# A nanobody against an SH3 domain-containing protein

The surface this nanobody covers mixes hydrophobic and charged side chains: a leucine and a proline in a loop beside a lysine, a valine near two glutamates, and a strand whose backbone is open to hydrogen bonding. It belongs to an SH3 domain-containing protein from Amycolatopsis antarctica.

Target sequence: MGIGVATAATLLTMSAPAGAQTSDVQPADVHAADTLLYAGPNGASIRETASSKGKLVEHVSAGTGIRVQCRTTSSAGNYWYRIYSLPKNTYVYSGNMTSAPGIPSC

Starting nanobody: QVQLVESGGGLVQPGGRLRLSCAASGFTGPPIFMQWYRQSPGTERELVAAITKRNGYTDYGDSVKGRFTISRDNAKTTVYLEMNSLKPEDTATYYCSAYVGGSEYWGRGTQVTVSS

In silico complex, binder last:
Amino acid sequence: MGIGVATAATLLTMSAPAGAQTSDVQPADVHAADTLLYAGPNGASIRETASSKGKLVEHVSAGTGIRVQCRTTSSAGNYWYRIYSLPKNTYVYSGNMTSAPGIPSC
Amino acid sequence: QVQLVESGGGLVQPGGRLRLSCAASGFTGPPIFMQWYRQSPGTERELVAAITKRNGYTDYGDSVKGRFTISRDNAKTTVYLEMNSLKPEDTATYYCSAYVGGSEYWGRGTQVTVSS
């Protein structure tokens, strides 16, 4: 007869930079499905569609962190990441971002 | 330290107008996105409007299109929400948020009440 020990419930690491969090401002809840990636050396353009012809929403400089929700494929066969943050989905070309395993398909 | 402070809420009659302000400080540069959210008791937080640091890019939730306008000052550190043709359904706490470096930051909110 063995008794399993319950594992301590939560090891939540702070995902935001220390200087970005204060007692008066709280980040959004943890987005466990979202993966933090970074713009590559030429930066990355955020667009309204998963296409290099999609309307430009914003351009971010190299090293900028972006949380990506999922991966989709453009009609040209290229991978794009869908981004959390606007009333509608926005996208960034995967070739301009770092990569990680386990990013789900949209 | 990062700080977002909302102001301009209040009590207004249906059909009325309000202008909300959100002052952002403590960022090393303009946030990628600044946004307005709202929440009524018993509901989920609803995204109302968004603006980027890029000049002129804005977007709106369907329920406020044509009635609300988001804008930003020249320094891109203060964001405004101009609310027209207010309805009882617009009653909520309105929160400002900023997206920087993969993180969202939130203000404490300002109350808007639309009641006859």
């Amino acid at each position: 007869m063995g008794i399993g020990v319950a594992t301590a419930a939560t090891l939540l690491t702070m995902s935001a930079p220390a200087g970005a969090q204060t007692s008066d401002v709280q980040p959004a809840d943890v987005h466990a499905a979202d993966t933090l990636l970074y713009a590559g050396p030429n930066g990355a353009s955020i667009r309204e569609t998963a296409s290099s012809k999609g309307k430009l929403v914003e351009h971010v400089s190299a090293g900028t962190g972006i949380r990506v929700q999922c991966r989709t494929t453009s009609s040209a066969g290229n991978y794009w990441y869908r981004i959390y943050s606007l009333p509608k989905n926005t996208y960034v070309y995967s070739g301009n971002m770092t990569s990680a395993p386990g990013i789900p398909s949209c | 330290q990062v700080q977002l402070v909302e102001s301009g809420g209040g009590l207004v009659q249906p059909g009325g107008r309000l202008r909300l302000s959100c002052a952002a400080s403590g960022f090393t540069g303009p946030p990628i996105f600044m946004q307005w959210y709202r929440q009524s008791p018993g509901t989920e937080r609803e995204l109302v409007a968004a603006i980027t640091k890029r000049n002129g890019y804005t977007d709106y939730g369907d329920s406020v299109k044509g009635r609300f306008t988001i804008s930003r000052d020249n320094a891109k550190t203060t964001v405004y929400l101009e609310m027209n043709s207010l309805k009882p359904e617009d009653t909520a706490t309105y929160y400002c948020s900023a997206y920087v470096g993969g993180s969202e930051y939130w203000g404490r909110g300002t109350q808007v009440t639309v009641s006859s």

Numbering is sequential along each chain and follows no antibody scheme. Residues belong to the binder unless marked as the target's.

At the start, Phe33 in CDR1, framework Leu47 and Asp59 in CDR2 meet the target's Ser85 to Lys88 loop. CDR2 also lies against target Glu48, Val57 and Glu58, while CDR3 hydrogen-bonds to target Gly65 and Arg67. Each mutant is made from, and compared with, the best design so far, called the incumbent. All structures and effects here are computational predictions, not measurements.

## The target's Leu86 loop and Glu48

Applied to the starting binder, Asp59Tyr + Gly102Glu is predicted to be detrimental to binding. Asp59 forms a salt bridge with target Lys88, and the backbone of Gly102 bonds to target Gly65 and Arg67. The mutant cannot be placed reliably, so lost charge pairing and crowding at the strand are only possible causes.

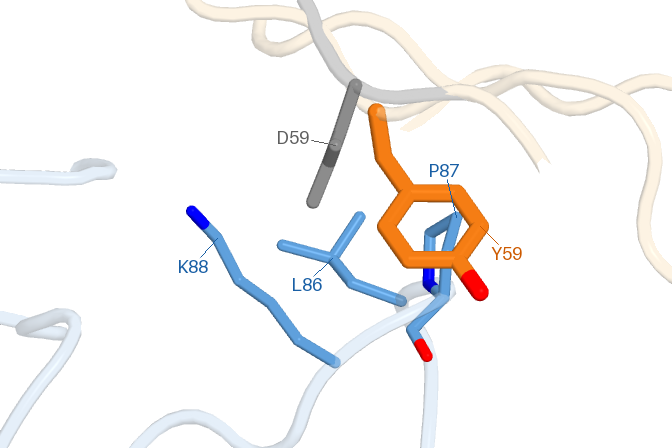
Asp59Tyr overlaid on the starting pose, with the old side chain gray, the new one orange, and target Leu86, Pro87 and Lys88 blue. Throughout, dashed lines are the polar contacts of just the one model drawn; a bond that most other predictions lack is treated as absent in the text.

Phe33Leu + Tyr57Ser is expected to bind more weakly than the incumbent. Phe33 rests on target Val57, Ser85 and Leu86, while Tyr57 hydrogen-bonds to target Glu48 and leans on target Lys55 and Val57. No dependable pose emerges, perhaps because the smaller side chains cannot cover what the rings do.

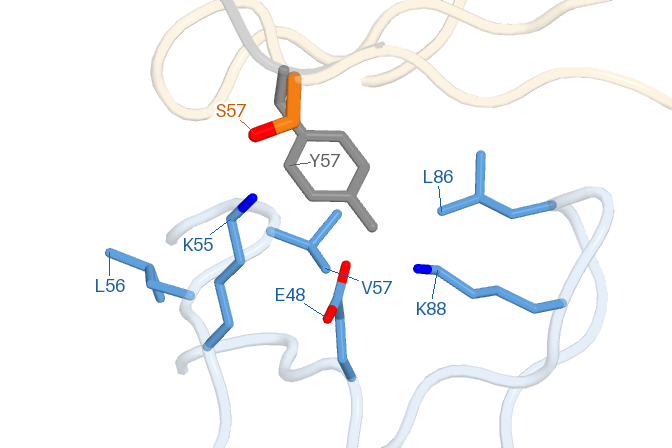
Tyr57Ser overlaid near target Glu48, Lys55 and Val57.

Phe33Ile + Tyr57Arg weakens predicted affinity. Arginine could in principle pair with target Glu48, and isoleucine remains hydrophobic, yet the binder's position becomes uncertain. Charge and hydrophobicity may be poor substitutes for flat aromatic surfaces here.

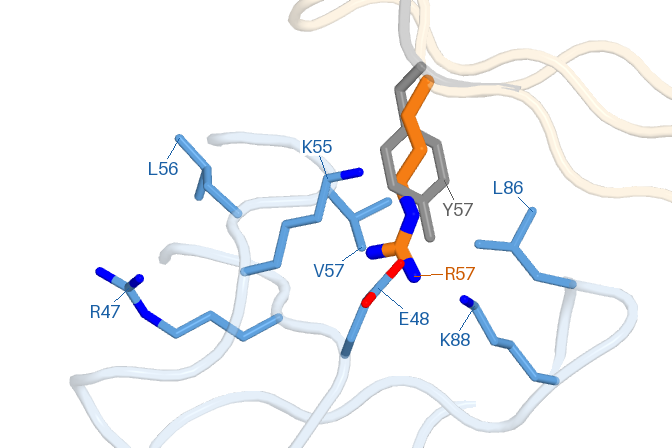
Tyr57Arg overlaid near target Arg47, Glu48 and Lys55.

## The CDR2 and CDR3 edges

Arg54Lys + Ser103Arg is predicted to be highly beneficial for binding and becomes the incumbent. In CDR2, Lys54 keeps the backbone hydrogen bond to target Glu58 but not arginine's packing. In CDR3, neither residue at 103 holds a lasting contact, so local contacts do not explain the gain. The binder shifts, bringing Tyr37 and Arg45 onto target Val30 and Leu47 onto target Tyr84, while Asp59 gives up its salt bridge.

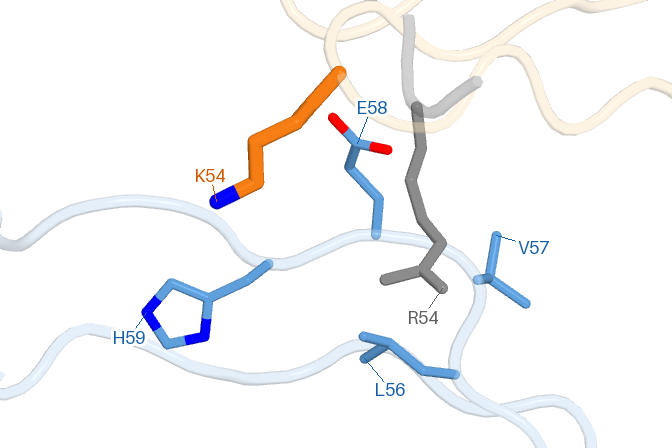
Arg54Lys beside target Val57, Glu58 and His59.

Phe33Tyr + Ala50Tyr + Tyr99Arg + Gly102Ile is modelled as binding far more weakly than the incumbent. Beforehand, Phe33 touches target Ile46 and Ser85, Ala50 sits against target Leu86, and Tyr99 and Gly102 skim the strand around target Gly65. The mutant has no credible pose. A tyrosine in alanine's small space could obstruct packing, but no single replacement can be blamed.

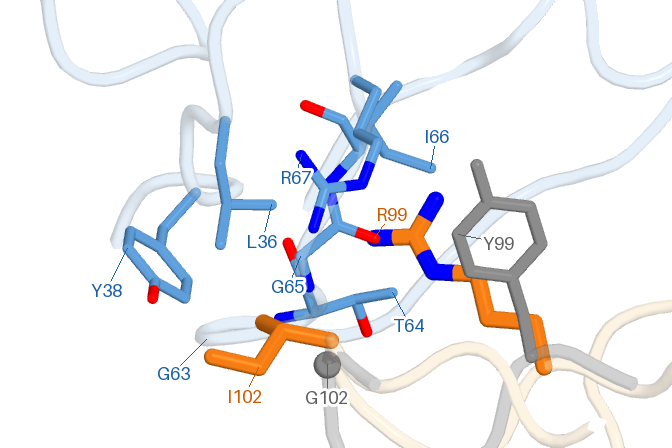
Gly102Ile + Tyr99Arg overlaid near target Leu36, Gly65 and Arg67.

Lys53Met + Lys54Arg + Val100Ala + Glu104Asp improves computed affinity and is carried forward. Met53 gains a backbone hydrogen bond to target Glu58, the restored Arg54 keeps its own, and position 100 stays out of steady contact. Asp104 retains the hydrogen bond to target His31, though it sits near the like-charged target Asp29. The pose shifts, setting Phe33 against target Tyr84 and Asn55 against target Glu58, and this repacking may outweigh any repulsion.

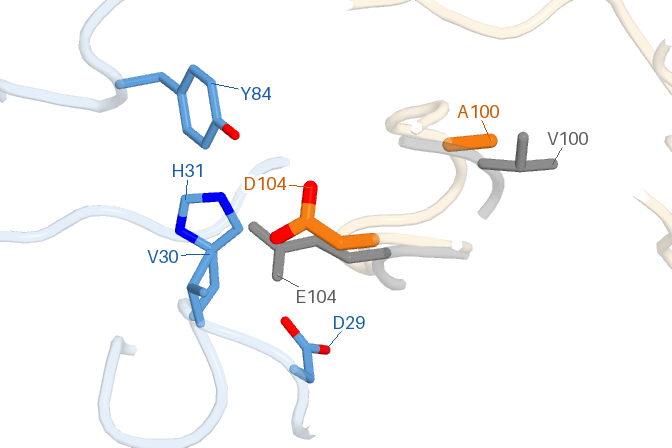
Glu104Asp + Val100Ala near target Asp29, His31 and Tyr84, with the earlier binder superimposed.

## The packing around target Glu58 and Leu86

Tyr57Ile + Asp104Trp is predicted to be severely detrimental to binding. Isoleucine has no hydroxyl for target Glu48 and only grazes target Leu56 and Val57. Trp104 leaves target His31 for target Tyr84 and Leu86, which Phe33 loses as the binder shifts. The new ring may compete for a patch that is already covered.

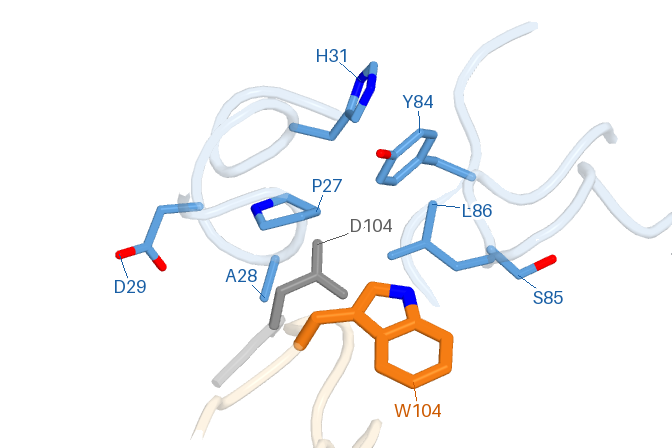
Asp104Trp with target His31, Tyr84 and Leu86.

Thr52Leu + Arg54Gln is expected to bind much more weakly than the incumbent. Both CDR2 positions leave target Glu58, and in a different pose Leu52 merely brushes target Val25 and Pro27, and Gln54 target Leu86. Leucine may be too large for threonine's place against the strand.

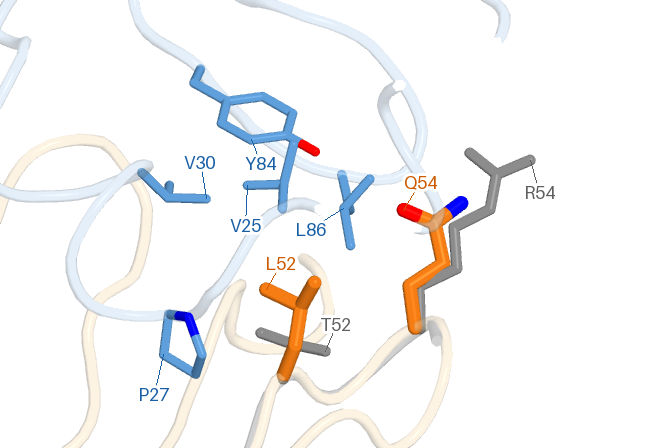
Thr52Leu + Arg54Gln near target Val25, Pro27 and Leu86, with the earlier binder superimposed.

Ile32Asn + Phe33Val + Asp59Tyr + Tyr105Leu sharply lowers predicted affinity. In the incumbent, Ile32 contacts target Val60 and Thr64, Phe33 covers target Tyr84 and Leu86, and Asp59 hydrogen-bonds to the backbone of target Lys88. Tyr105 has no regular partner. The mutant finds no clear placement, plausibly because CDR1 loses hydrophobic surface while position 59 gains bulk.

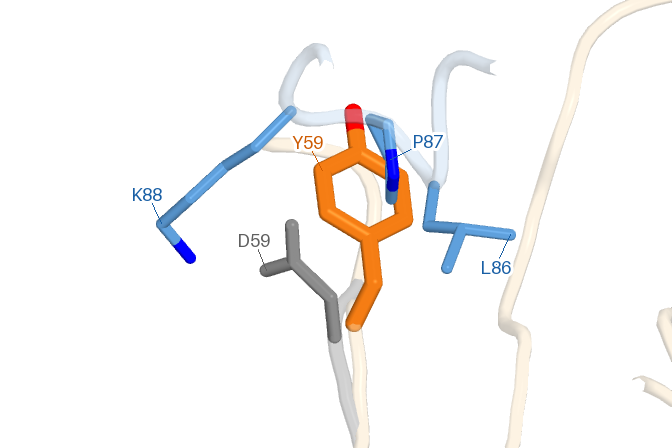
Asp59Tyr overlaid near target Leu86, Pro87 and Lys88.

Applied to the incumbent, Thr52Ile + Asp59Glu is predicted to harm binding greatly. The binder docks differently: Ile52 trades target Glu58 for a faint touch on target Val25, and Glu59 leaves the target's Leu86 loop, hardly reaching target Thr13 and Gln26. Both replacements look conservative, which suggests a tight fit at one or both sites.

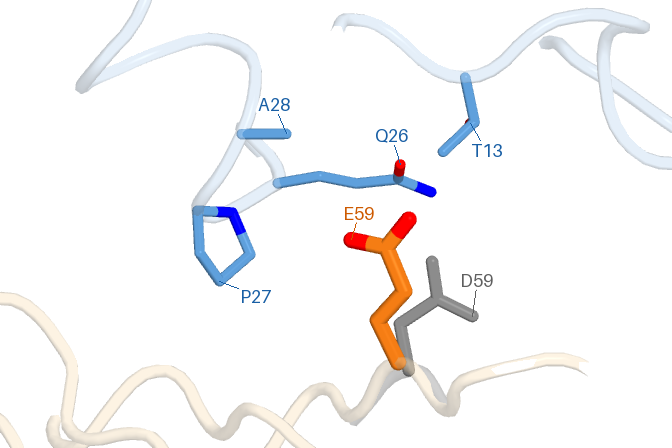
Asp59Glu near target Thr13 and Gln26, with the earlier binder superimposed.

Phe33Met + Arg54Gln + Tyr99Trp + Asp104Lys is computed to bind far more weakly than the incumbent. Tyr99 normally lies on target His31 and bonds to the backbone of target Arg67, and tryptophan lacks its hydroxyl. Methionine removes the ring facing target Tyr84 and Leu86. Lys104 might suit target Asp29, but no trustworthy pose shows such a pairing.

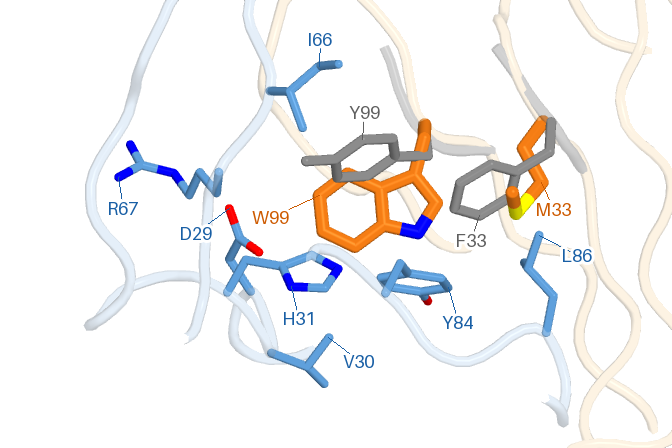
Tyr99Trp + Phe33Met overlaid near target His31, Arg67, Tyr84 and Leu86.

Phe33Val + Thr52Arg + Tyr57Trp + Asp104Asn greatly weakens modelled affinity, and the complex is left undefined. Valine offers target Tyr84 and Leu86 less surface, while arginine and tryptophan enlarge the side chains facing target Glu58 and Glu48. A gap in one place and crowding in another could both contribute.

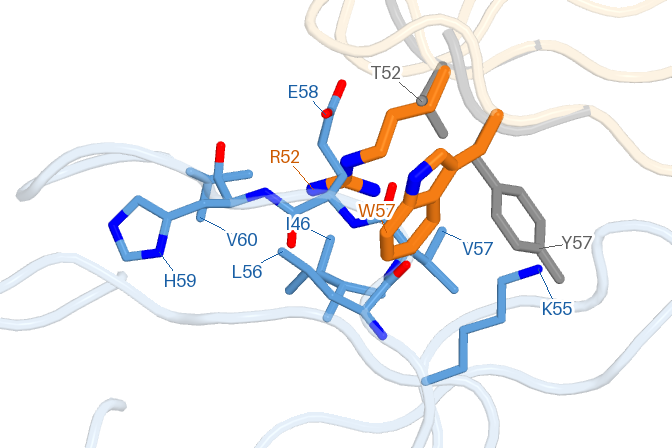
Tyr57Trp + Thr52Arg overlaid near target Val57, Glu58 and Val60.

Phe33Val + Asp59Glu + Gly101Asn + Asp104Asn is predicted to be very damaging to binding. Gly101 lies lightly against target Leu36 and Gly65, and Asp104 bonds to target His31, but their replacements cannot be located with confidence. Shrinking Phe33 and lengthening Asp59 may disturb the packing around target Leu86.

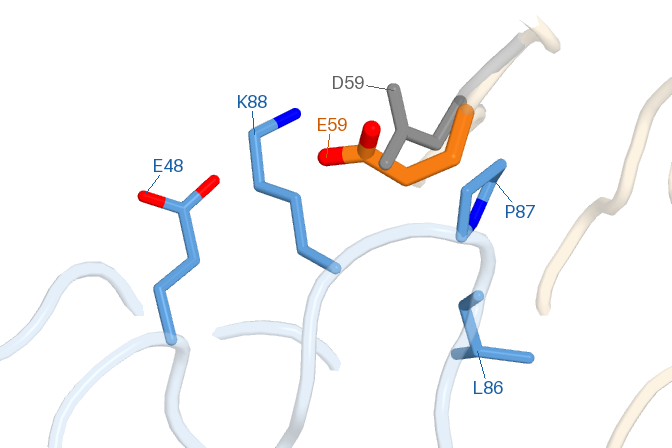
Asp59Glu overlaid near target Leu86, Pro87 and Lys88.

## The strands at target Glu58 and Gly65

Asn55Leu + Gly102Thr + Arg103Ser + Asp104Glu is expected to bind about as strongly as the incumbent, which stays. Leu55 loses asparagine's side-chain hydrogen bond to target Glu58, but keeps the backbone bond and adds packing against target Leu56. Thr102 exchanges a backbone bond with target Gly65 for packing there and on target Leu36. Ser103 and Glu104 make only glancing contacts. Gains and losses appear to cancel.

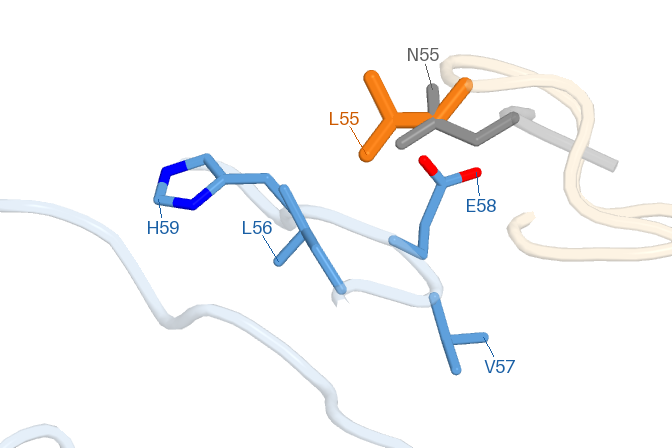
Asn55Leu beside target Leu56, Val57 and Glu58.

Asp59Gly + Tyr99His + Gly101Leu + Asp104Ser cuts predicted affinity steeply, leaving no reliable pose. Glycine removes the side chain that fits against the target's Leu86 loop. Histidine and serine may be too short to maintain the hydrogen bonds to target Arg67 and His31, respectively.

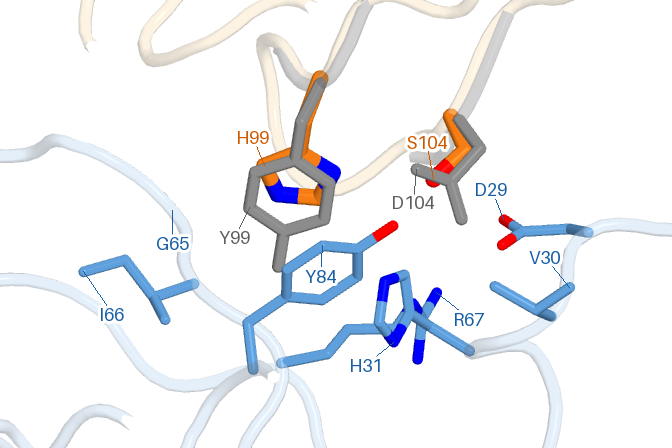
Tyr99His + Asp104Ser overlaid near target His31 and Arg67.

Gln35Thr + Arg54Gln + Gly101Asn + Tyr105Trp is predicted to be detrimental to binding. In CDR1, the shorter Thr35 loses a light touch on target Ser85 and Leu86. Gln54 keeps the backbone bond to target Glu58, Asn101 only skims target Gly65, and Trp105 finds no steady partner. The cost may lie elsewhere: Ala50 leaves target Leu86, and Asn55 and Asp59 lose hydrogen bonds to target Glu58 and Lys88.

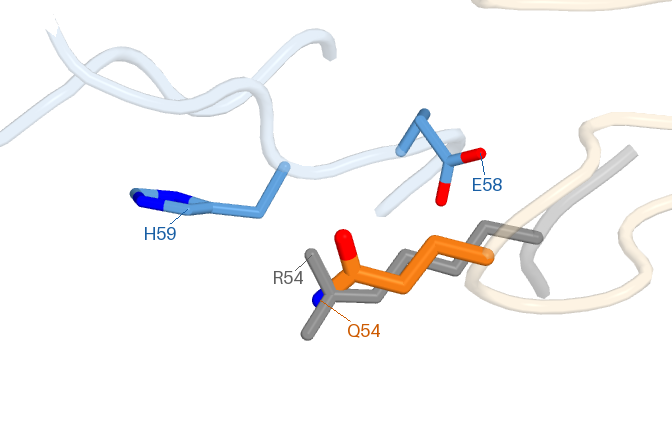
Arg54Gln beside target Glu58 and His59.

Arg54Asn + Asp59Ser is modelled as binding more weakly than the incumbent. Asn54 preserves the backbone bond to target Glu58, although neighbouring Asn55 loses its side-chain bond there. Ser59 bonds to the backbone of target Leu86, which probably does not repay the loss of aspartate's packing along that loop and its bond to target Lys88.

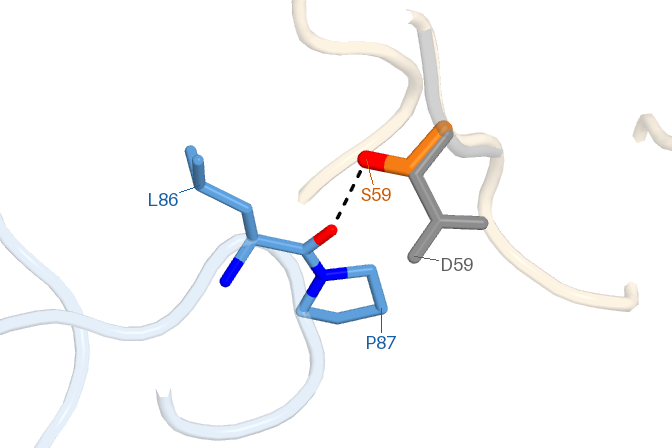
Asp59Ser near target Leu86 and Pro87, with the earlier binder superimposed.

Arg54Leu + Asn55Pro greatly reduces computed affinity. The binder adopts another pose, in which neither position bonds to target Glu58: Leu54 just reaches target Leu86, and Pro55 has no stable contact. Proline lacks a backbone NH and restricts loop shape, so it may be unsuited to a position that binds through its backbone.

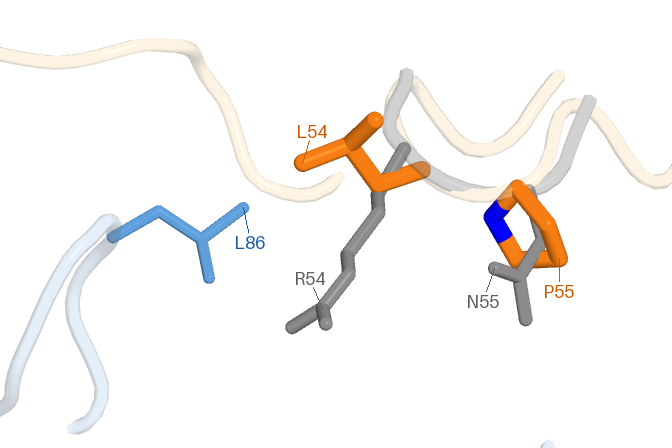
Asn55Pro + Arg54Leu near target Leu86, with the earlier binder superimposed.

Asn55Ser + Gly101Pro is predicted to be beneficial for binding and becomes the incumbent. Ser55 keeps asparagine's contacts with target Glu58 and adds a hydrogen bond to the backbone of target Val57. Where glycine makes only faint contact, Pro101 rests on target Gly65 and bonds through its backbone to target Arg67. As the pose shifts, that arginine also gains packing from Tyr99, a backbone bond from Ala100 and a salt bridge from Asp104, while Met53 and Gly102 lose bonds to target Glu58 and Gly65. Proline may hold CDR3 in a suitable shape, though its effect cannot be separated from serine's.

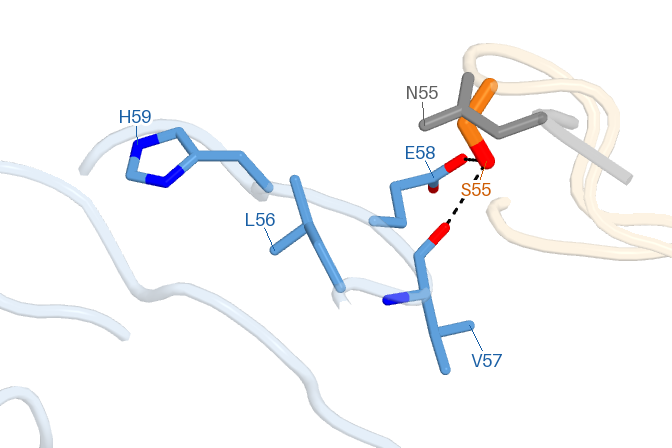
Asn55Ser beside target Leu56, Val57 and Glu58.

## The whole interface

This incumbent is the best design overall, with a confidently modelled interface and far better predicted binding than the start. It carries Lys53Met + Asn55Ser + Val100Ala + Gly101Pro + Ser103Arg + Glu104Asp.

Final nanobody: QVQLVESGGGLVQPGGRLRLSCAASGFTGPPIFMQWYRQSPGTERELVAAITMRSGYTDYGDSVKGRFTISRDNAKTTVYLEMNSLKPEDTATYYCSAYAPGRDYWGRGTQVTVSS

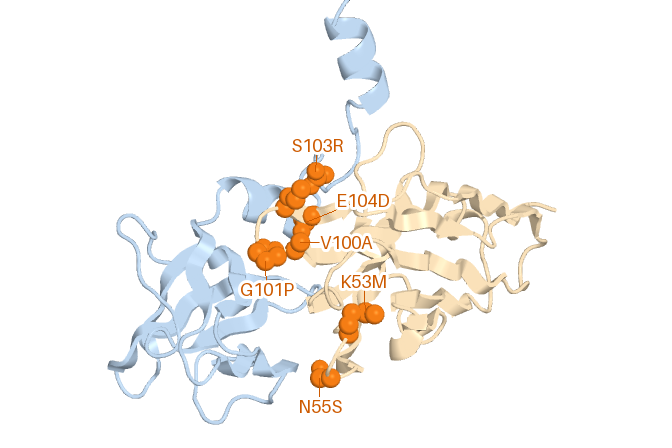
The final complex, with the target pale blue, the binder pale orange and side chains that differ from the start as orange spheres.

The predictions favor a binder that surrounds target Leu86 and covers target Tyr84, using aromatic Phe33 and Tyr57, hydrophobic Ile32 and Leu47, and small Ala50. Tyr57 also supplies a hydrogen bond to target Glu48, and the short, acidic Asp59 fits the backbone of target Lys88. Along target Val57 and Glu58, they favor a small hydrogen-bonding residue at 55, although leucine appears tolerable. Around target Arg67, they favor tyrosine at 99, backbone bonds from Ala100 and Pro101, and an acid at 104.

The predictions argue against replacing Phe33, Tyr57, Asp59 or Tyr99, enlarging Ala50 or Thr52, putting proline at 55, or giving up the basic residue at 54, a preference the contacts do not explain. Because every mutant combines replacements, each of these preferences is an inference from the overall pattern.